# Editing a minibinder against a Chitinophagaceae DUF5017 protein

A tyrosine on a target loop stood out at this site, lying between a helix and a set of strands. The target was a DUF5017 domain-containing protein from Chitinophagaceae, and the binder was an 88-residue minibinder. All structures and outcomes here came from computation, and none was measured in a lab.

Target sequence: MKKIVYLSAYLLLVLTSCTKNNDFVKEELEKALPTVEVTSVGLLRQVGPFATTDVIQVTFGGALTKANPGALDYAWYDVPVSGAAKMVDSVHFNSWNESAAAANGNNSVATTLTPASYPNTNIYSGNINMKLSKLPAGSKSYSLRVYVRTEKGEMAMISQTRFITVK

Starting binder: DDLSQFSENERQLIRNIRKQVDKDLEALEKYKDKGINEDVVIEYVKGLVHFYVEIADKAGQPISESAKKKIIRLFKRYVRRGLRRIQQ

Folding the sequences together gives this model.
């Protein structure tokens, strides 16, 4: 009698341990996701070098977890052979979902959010129209930084060195 | 482990995924005495790779199906090594 009870309890404990231990894995790994992330940035079908009169389309993408979109900034940096990087232009948007806040040829942003399979997680993608008029010409390469923020100000950044050349 | 076969875009994706997987492994360390099921973690990490690939695709920087499969194999090995290290 007692041997059968112990064997049954042992089997139940073993089966419960092996098969039902998913909850803490899923829960902890979902907690490990950052509130905001930017993981991709690139040109949309354009190839340089560019002129200062050009407007380029830059795509970016990432994720939001338990967060709403907030402000967006980008900045162009001149990174000399020696010396500190120097910001040569920056642009601010009050919202990622701002659909073309400026007229044609001006800086503008548009984004799309898609629910992900993870709870409270959205995948986003965006296009930024960027005027190059403040980037000095002369076959010089510029680095781009894109800063994405949540409504509460959490921030993620992606940087691409030598992203474009301005002729 | 040899990343030379990947494009720069694919290597950037791999670095982003590795950063998150390292956080994931770190988050699991406190559960080492509970017996972490490798298969459960591997399925989650496969889902994570799909997630990052979808982000890249939506951002206009698509990853080929062949590259995605190679990245999944890479991270299955990486995660197994990490989990065994945790549970030693």
């Amino acid at each position: 009698m007692k041997k059968i009870v112990y064997l049954s309890a042992y089997l139940l404990l073993v089966l419960t341990s092996c098969t039902k231990n998913n909850d803490f894995v899923k829960e902890e790994l979902e907690k490990a996701l950052p509130t905001v992330e930017v993981t991709s940035v690139g040109l949309l079908r354009q190839v340089g070098p560019f002129a200062t009169t050009d407007v380029i389309q830059v795509t970016f993408g990432g994720a939001l977890t338990k967060a709403n979109p907030g402000a967006l900034d980008y900045a162009w940096y001149d990174v000399p052979v020696s010396g500190a990087a120097k910001m040569v232009d920056s642009v601010h948007f009050n919202s990622w979902n701002e659909s073309a806040a400026a007229a044609n040829g001006n800086n503008s942003v548009a984004t799309t959010l898609t629910p992900a399979s993870y709870p409270n997680t959205n995948i986003y993608s965006g296009n930024i129209n960027m005027k190059l008029s403040k980037l000095p010409a002369g076959s010089k390469s510029y680095s781009l930084r894109v800063y994405v923020r949540t409504e509460k100000g959490e921030m993620a950044m992606i940087s691409q060195t030598r992203f474009i050349t301005v002729k | 482990d040899d990343l030379s076969q990947f494009s720069e875009n694919e290597r950037q994706l791999i670095r982003n995924i590795r950063k998150q997987v390292d956080k994931d492994l770190e988050a699991l360390e406190k559960y080492k005495d509970k017996g972490i099921n490798e298969d459960v973690v591997i399925e989650y990490v496969k889902g994570l790779v799909h997630f990052y690939v979808e982000i890249a695709d939506k951002a206009g920087q698509p990853i080929s199906e062949s590259a995605k499969k190679k990245i999944i194999r890479l991270f299955k090995r990486y995660v197994r090594r990490g989990l065994r290290r945790i549970q030693q």

Binder helix 1 and the following loop lay along the target's helix. Binder helix 2 ran past that tyrosine, Y118, and onto the strands. Each variant was compared with the baseline, meaning the best design up to that point.

## Variant 1: I36Q

I36Q left predicted binding about the same. In the binder's loop, isoleucine had packed against target F24, whereas glutamine found no lasting partner. The binder's salt bridge and hydrogen bond to target E28 also disappeared, suggesting that this edge of the interface was forgiving. The baseline stayed.

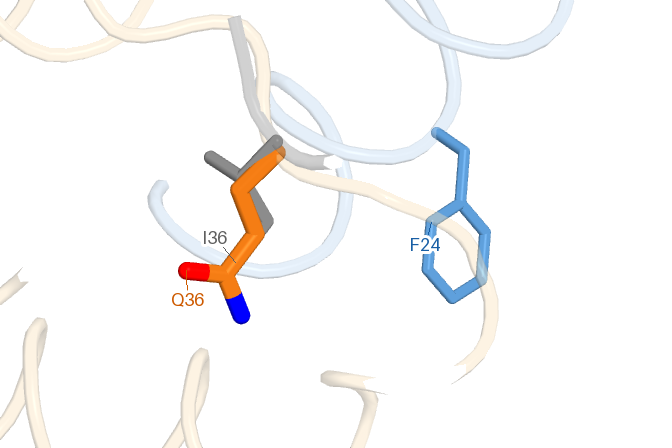
I36Q beside target F24, with the old side chain gray, the new one orange and target residues blue. The close-ups each come from a single predicted structure, whose polar contacts are dashed; only those that persist from model to model count as bonds in the text.

## Variant 2: Q20V and I55Y

Together, Q20V and I55Y were predicted to diminish binding sharply. On helix 1, glutamine had hydrogen-bonded to the backbone of target A32 and packed against L33, but valine touched only P34. On helix 2, isoleucine had covered target G61, G62 and I123, while tyrosine left G61 and reached T39 and A63. Either edit could have been responsible.

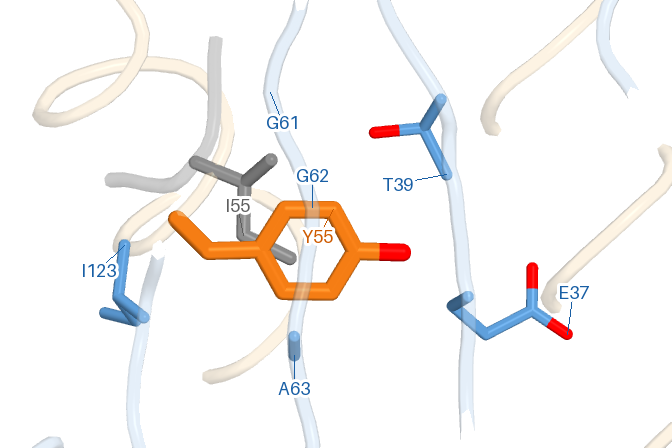
I55Y with target T39, G61, G62, A63 and I123.

## Variant 3: Q20R

Predicted binding was essentially unchanged by Q20R. Arginine still packed against target L33 and hydrogen-bonded to the backbone of L29 in place of A32. Another long, flexible hydrogen-bond donor could apparently do glutamine's job, but the baseline kept Q20.

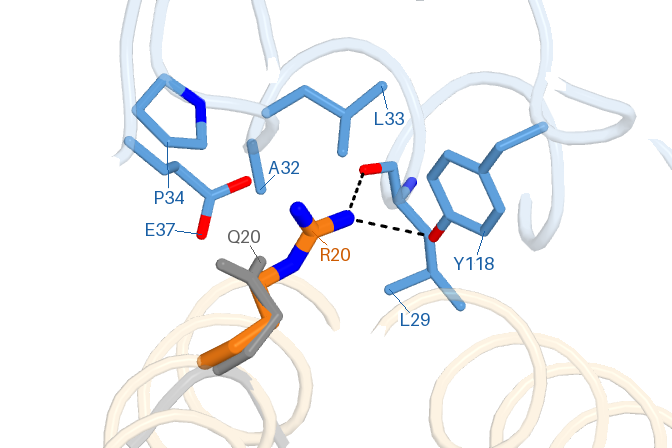
Q20R near target L29, A32 and L33.

## Variant 4: E54F and I55M

Pairing E54F with I55M was predicted to diminish binding greatly. Phenylalanine packed against target I123, as glutamate had. Methionine kept I123 but traded target G61 and G62 for T39 and A63, and binder Y52 lost its hydrogen bond to target E37. Poorer coverage of the glycines may have mattered, though neither edit was tested alone.

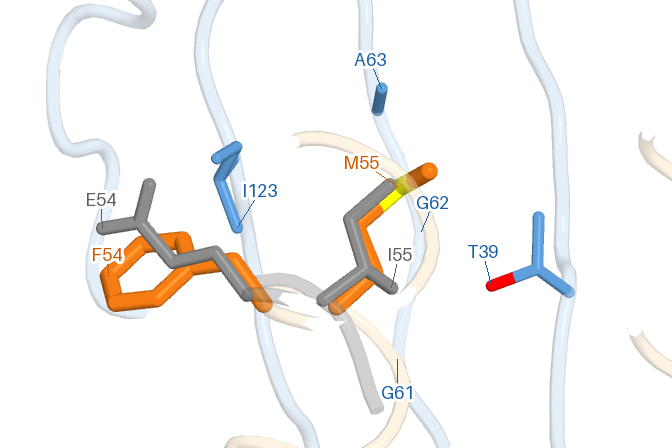
E54F and I55M with target T39, G61, G62, A63 and I123.

## Variant 5: Q20H and A59R

A large drop in binding was predicted for Q20H with A59R. Histidine stayed against target L33 without the hydrogen bond to A32. On helix 2, alanine had packed against target F60 and bonded through its backbone to target T59. Arginine gave up both for target S40 and G61, so each edit removed a possible anchor.

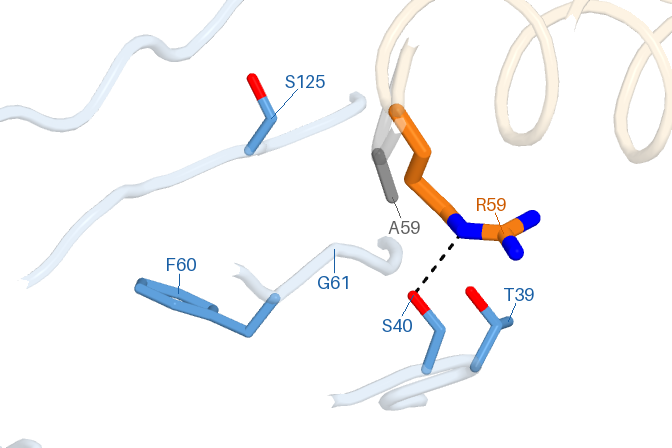
A59R near target S40, F60 and G61.

## Variant 6: Q20W

Q20W was predicted to diminish binding. Tryptophan spread over target L33 and P34 but made no hydrogen bond to A32. The added nonpolar contact apparently could not replace that polar link.

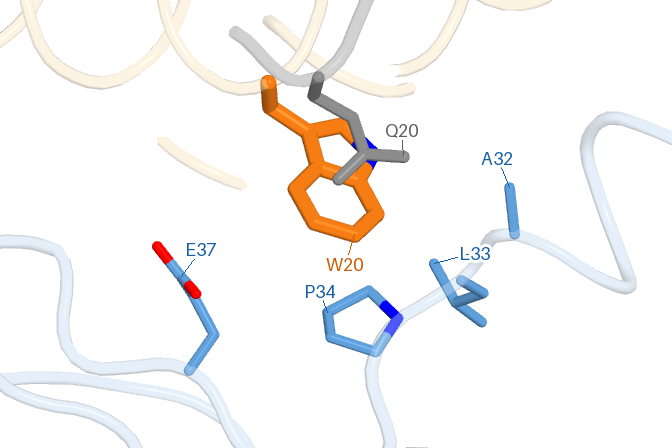
Q20W beside target A32, L33 and P34.

## Variant 7: I55H

With I55H, predicted binding diminished. Histidine gained a hydrogen bond to target T39 and kept G62 and I123, but lost G61. Glycines leave the backbone exposed as a shallow surface, which a compact aliphatic side chain probably covered better than a polar ring.

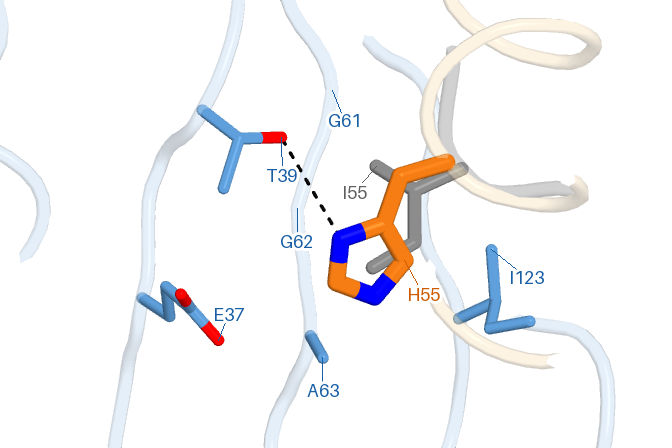
I55H with target T39, G61, G62 and I123.

## Variant 8: I55Y

On its own, I55Y was predicted to diminish binding severely. Tyrosine again left target G61 for T39 and A63, and binder K58 came away from target T114. This edit was thus enough for a loss like that of variant 2, probably because the ring fitted poorly over the glycines.

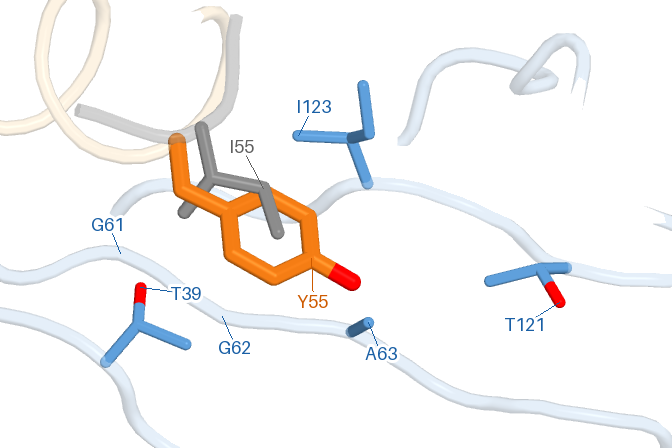
I55Y against target T39, G61, G62, A63 and I123.

## Variant 9: N16F

N16F was predicted to boost binding. On helix 1, asparagine had touched target T39 and hydrogen-bonded to its backbone. Phenylalanine gave up the bond but packed against both T39 and I158, and burying this nonpolar strand surface likely outweighed the loss. N16F was carried into the new baseline.

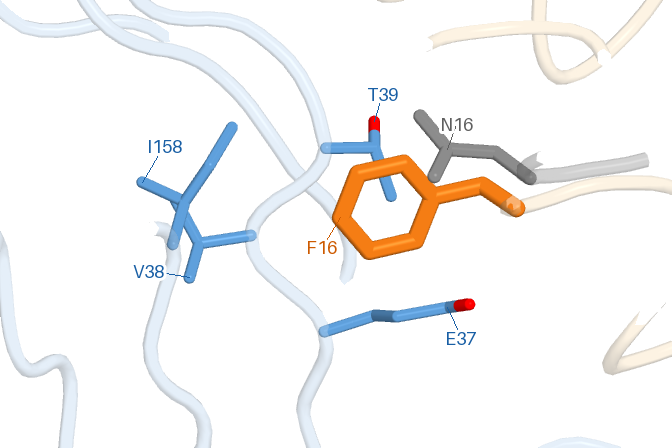
N16F beside target T39 and I158.

## Variant 10: Q20H and A56N

Combining Q20H and A56N was predicted to diminish binding. Histidine again kept target L33 and lost the bond to A32. Binder position 56, on helix 2, only grazed target S40 with either side chain, so the contacts pointed more toward position 20.

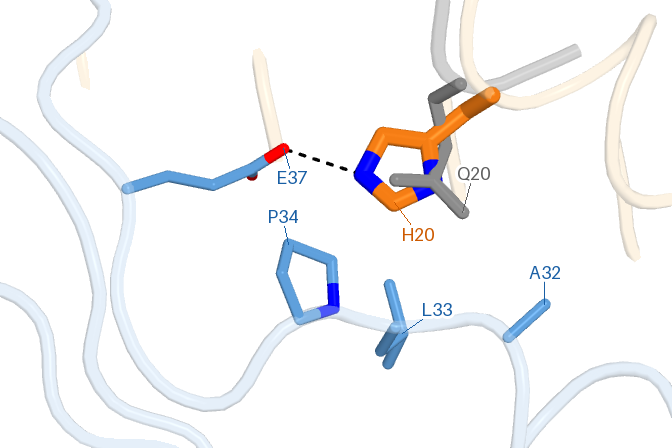
Q20H from the paired edit, near target A32 and L33.

## Variant 11: Q20H

Q20H alone also diminished predicted binding, so the previous loss did not require A56N. The hydrogen bond to target A32 was missing, and binder F16 slipped off target I158. Histidine can donate hydrogen bonds, but its short, rigid shape may have kept it from reaching the backbone.

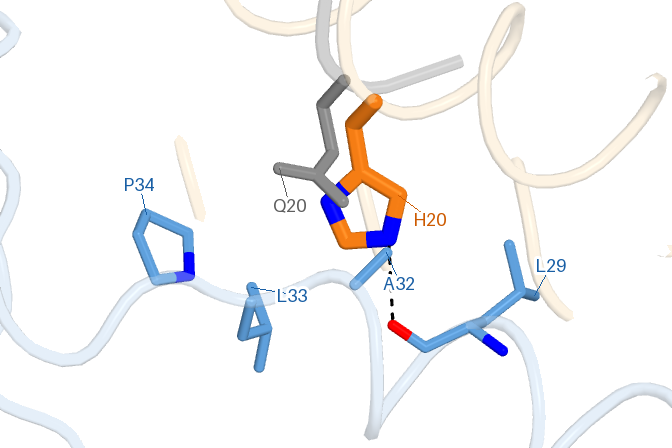
Q20H with target L29, A32 and L33.

## Variant 12: Q12Y and K23W

Binding was predicted to diminish with Q12Y and K23W, both on helix 1. Glutamine had packed against target I158, whereas tyrosine moved to Q160 and bonded to the backbone of S159. Lysine had hydrogen-bonded to the backbone of target A32, which tryptophan merely brushed. That loss resembled those at position 20, but the two edits were not separated.

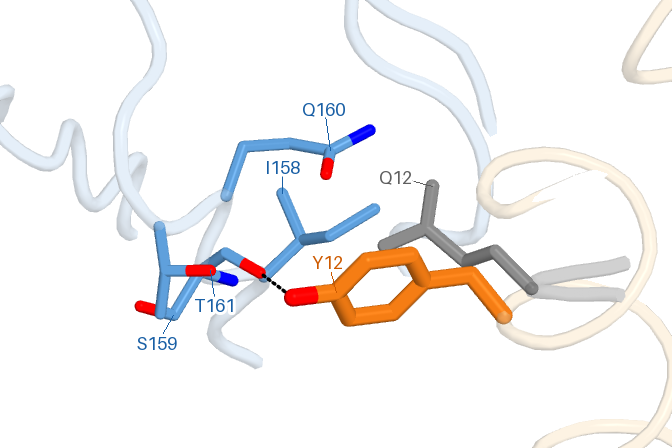
Q12Y near target I158, S159 and Q160.

## Variant 13: A59E

A59E was predicted to diminish binding. Glutamate formed hydrogen bonds to target T39, S40 and the backbone of G62, but lost alanine's contacts with target T59 and F60. Binder F16 and F51 also lost target I158 and I123, respectively. As with arginine, a long charged side chain may have kept the helix end from sitting close.

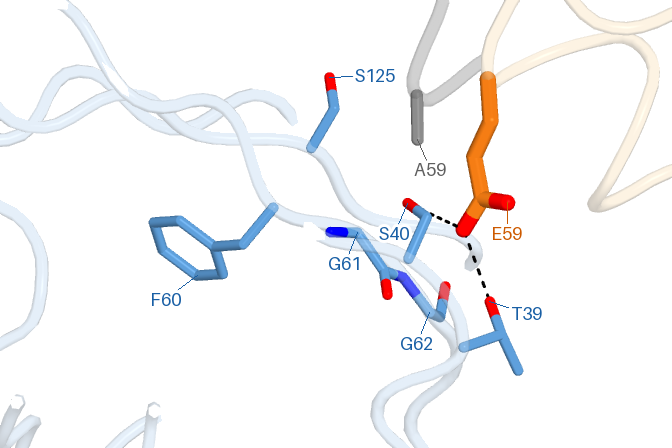
A59E among target T39, S40, F60, G61 and G62.

## Variant 14: G35P and E54D

G35P together with E54D was predicted to boost binding. In the binder's loop, proline lost glycine's backbone hydrogen bond to target N22, while the shorter aspartate still packed against target I123. Binder Y44 gained target E30 and binder K58 regained T114, though some packing on target F24 and V25 went.

These contacts did not clearly explain the gain. Proline may have stiffened the loop, but neither edit could be credited alone. Both joined the baseline.

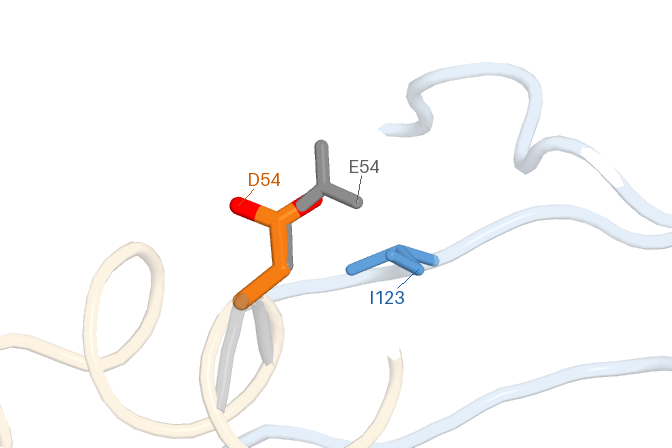
E54D beside target I123.

## Variant 15: Q20I

Q20I was predicted to diminish binding steeply. Like valine, isoleucine touched only target P34, losing both A32 and L33. Binder Y52 also lost its hydrogen bond to target E37. A short, branched, nonpolar side chain seemed to offer neither the reach nor the donor this spot needed.

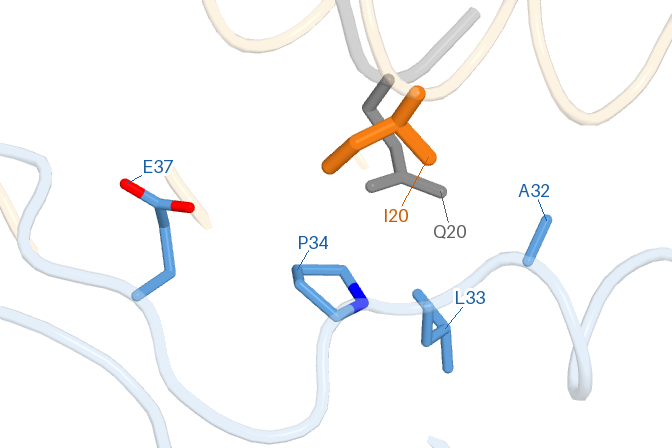
Q20I near target A32, L33, P34 and E37.

## Variant 16: Y52W and I55K

For Y52W with I55K, the prediction was greatly diminished binding. Tyrosine had hydrogen-bonded to target E37 and packed against E37 and T39, next to isoleucine's glycine patch. The variant could not be placed reliably on the target, so its contacts were unknown. Losing the hydroxyl or burying a charge could each have contributed.

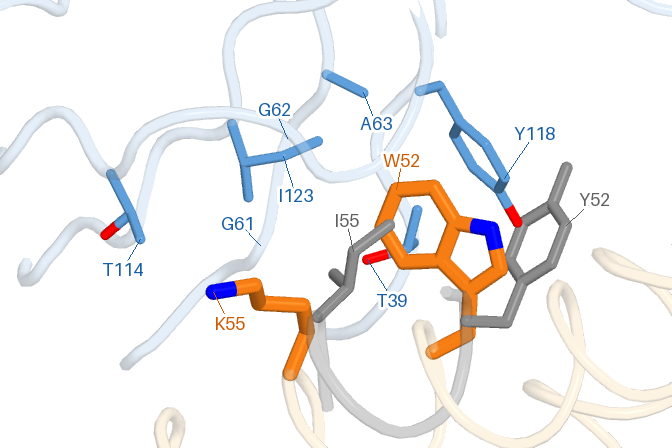
Y52W and I55K with target T39, G61, G62 and I123.

## What this target wants from a binder

The best design carried N16F, G35P and E54D. Its interface was modelled with confidence, and its predicted binding was far better than the starting binder's.

Final binder: DDLSQFSENERQLIRFIRKQVDKDLEALEKYKDKPINEDVVIEYVKGLVHFYVDIADKAGQPISESAKKKIIRLFKRYVRRGLRRIQQ

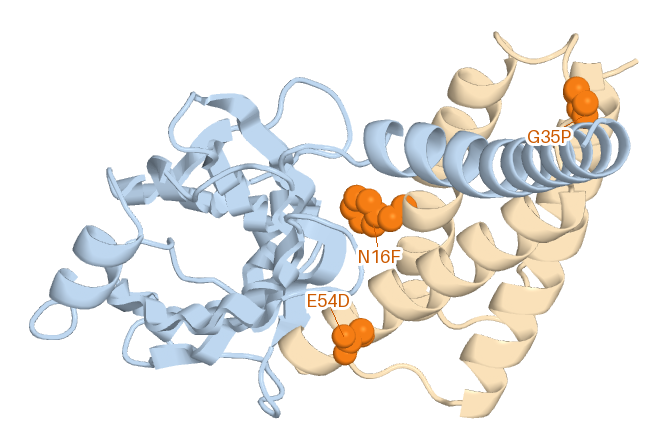
The final complex, with the target pale blue, the binder pale orange and the changed side chains as orange spheres.

On binder helix 1, the predictions favored phenylalanine at position 16, spanning target T39 and I158. At position 20 they favored a long donor, glutamine or arginine, that reached the target backbone while packing against L33. In the binder's loop, position 36 tolerated a polar residue, and P35 was favored as a pair with D54 on helix 2.

Helix 2 carried much of the modelled interface. Binder Y44, L48 and F51 packed against target Y118 and were never edited, while binder Y52 bonded to target E37. The predictions favored isoleucine at position 55, over the target's glycines, and a small alanine at position 59, against target F60.

They argued against rings or short branched residues at binder position 20, rings at 55 and long charged side chains at 59. New hydrogen bonds did not make up for lost close packing at either of those last two positions.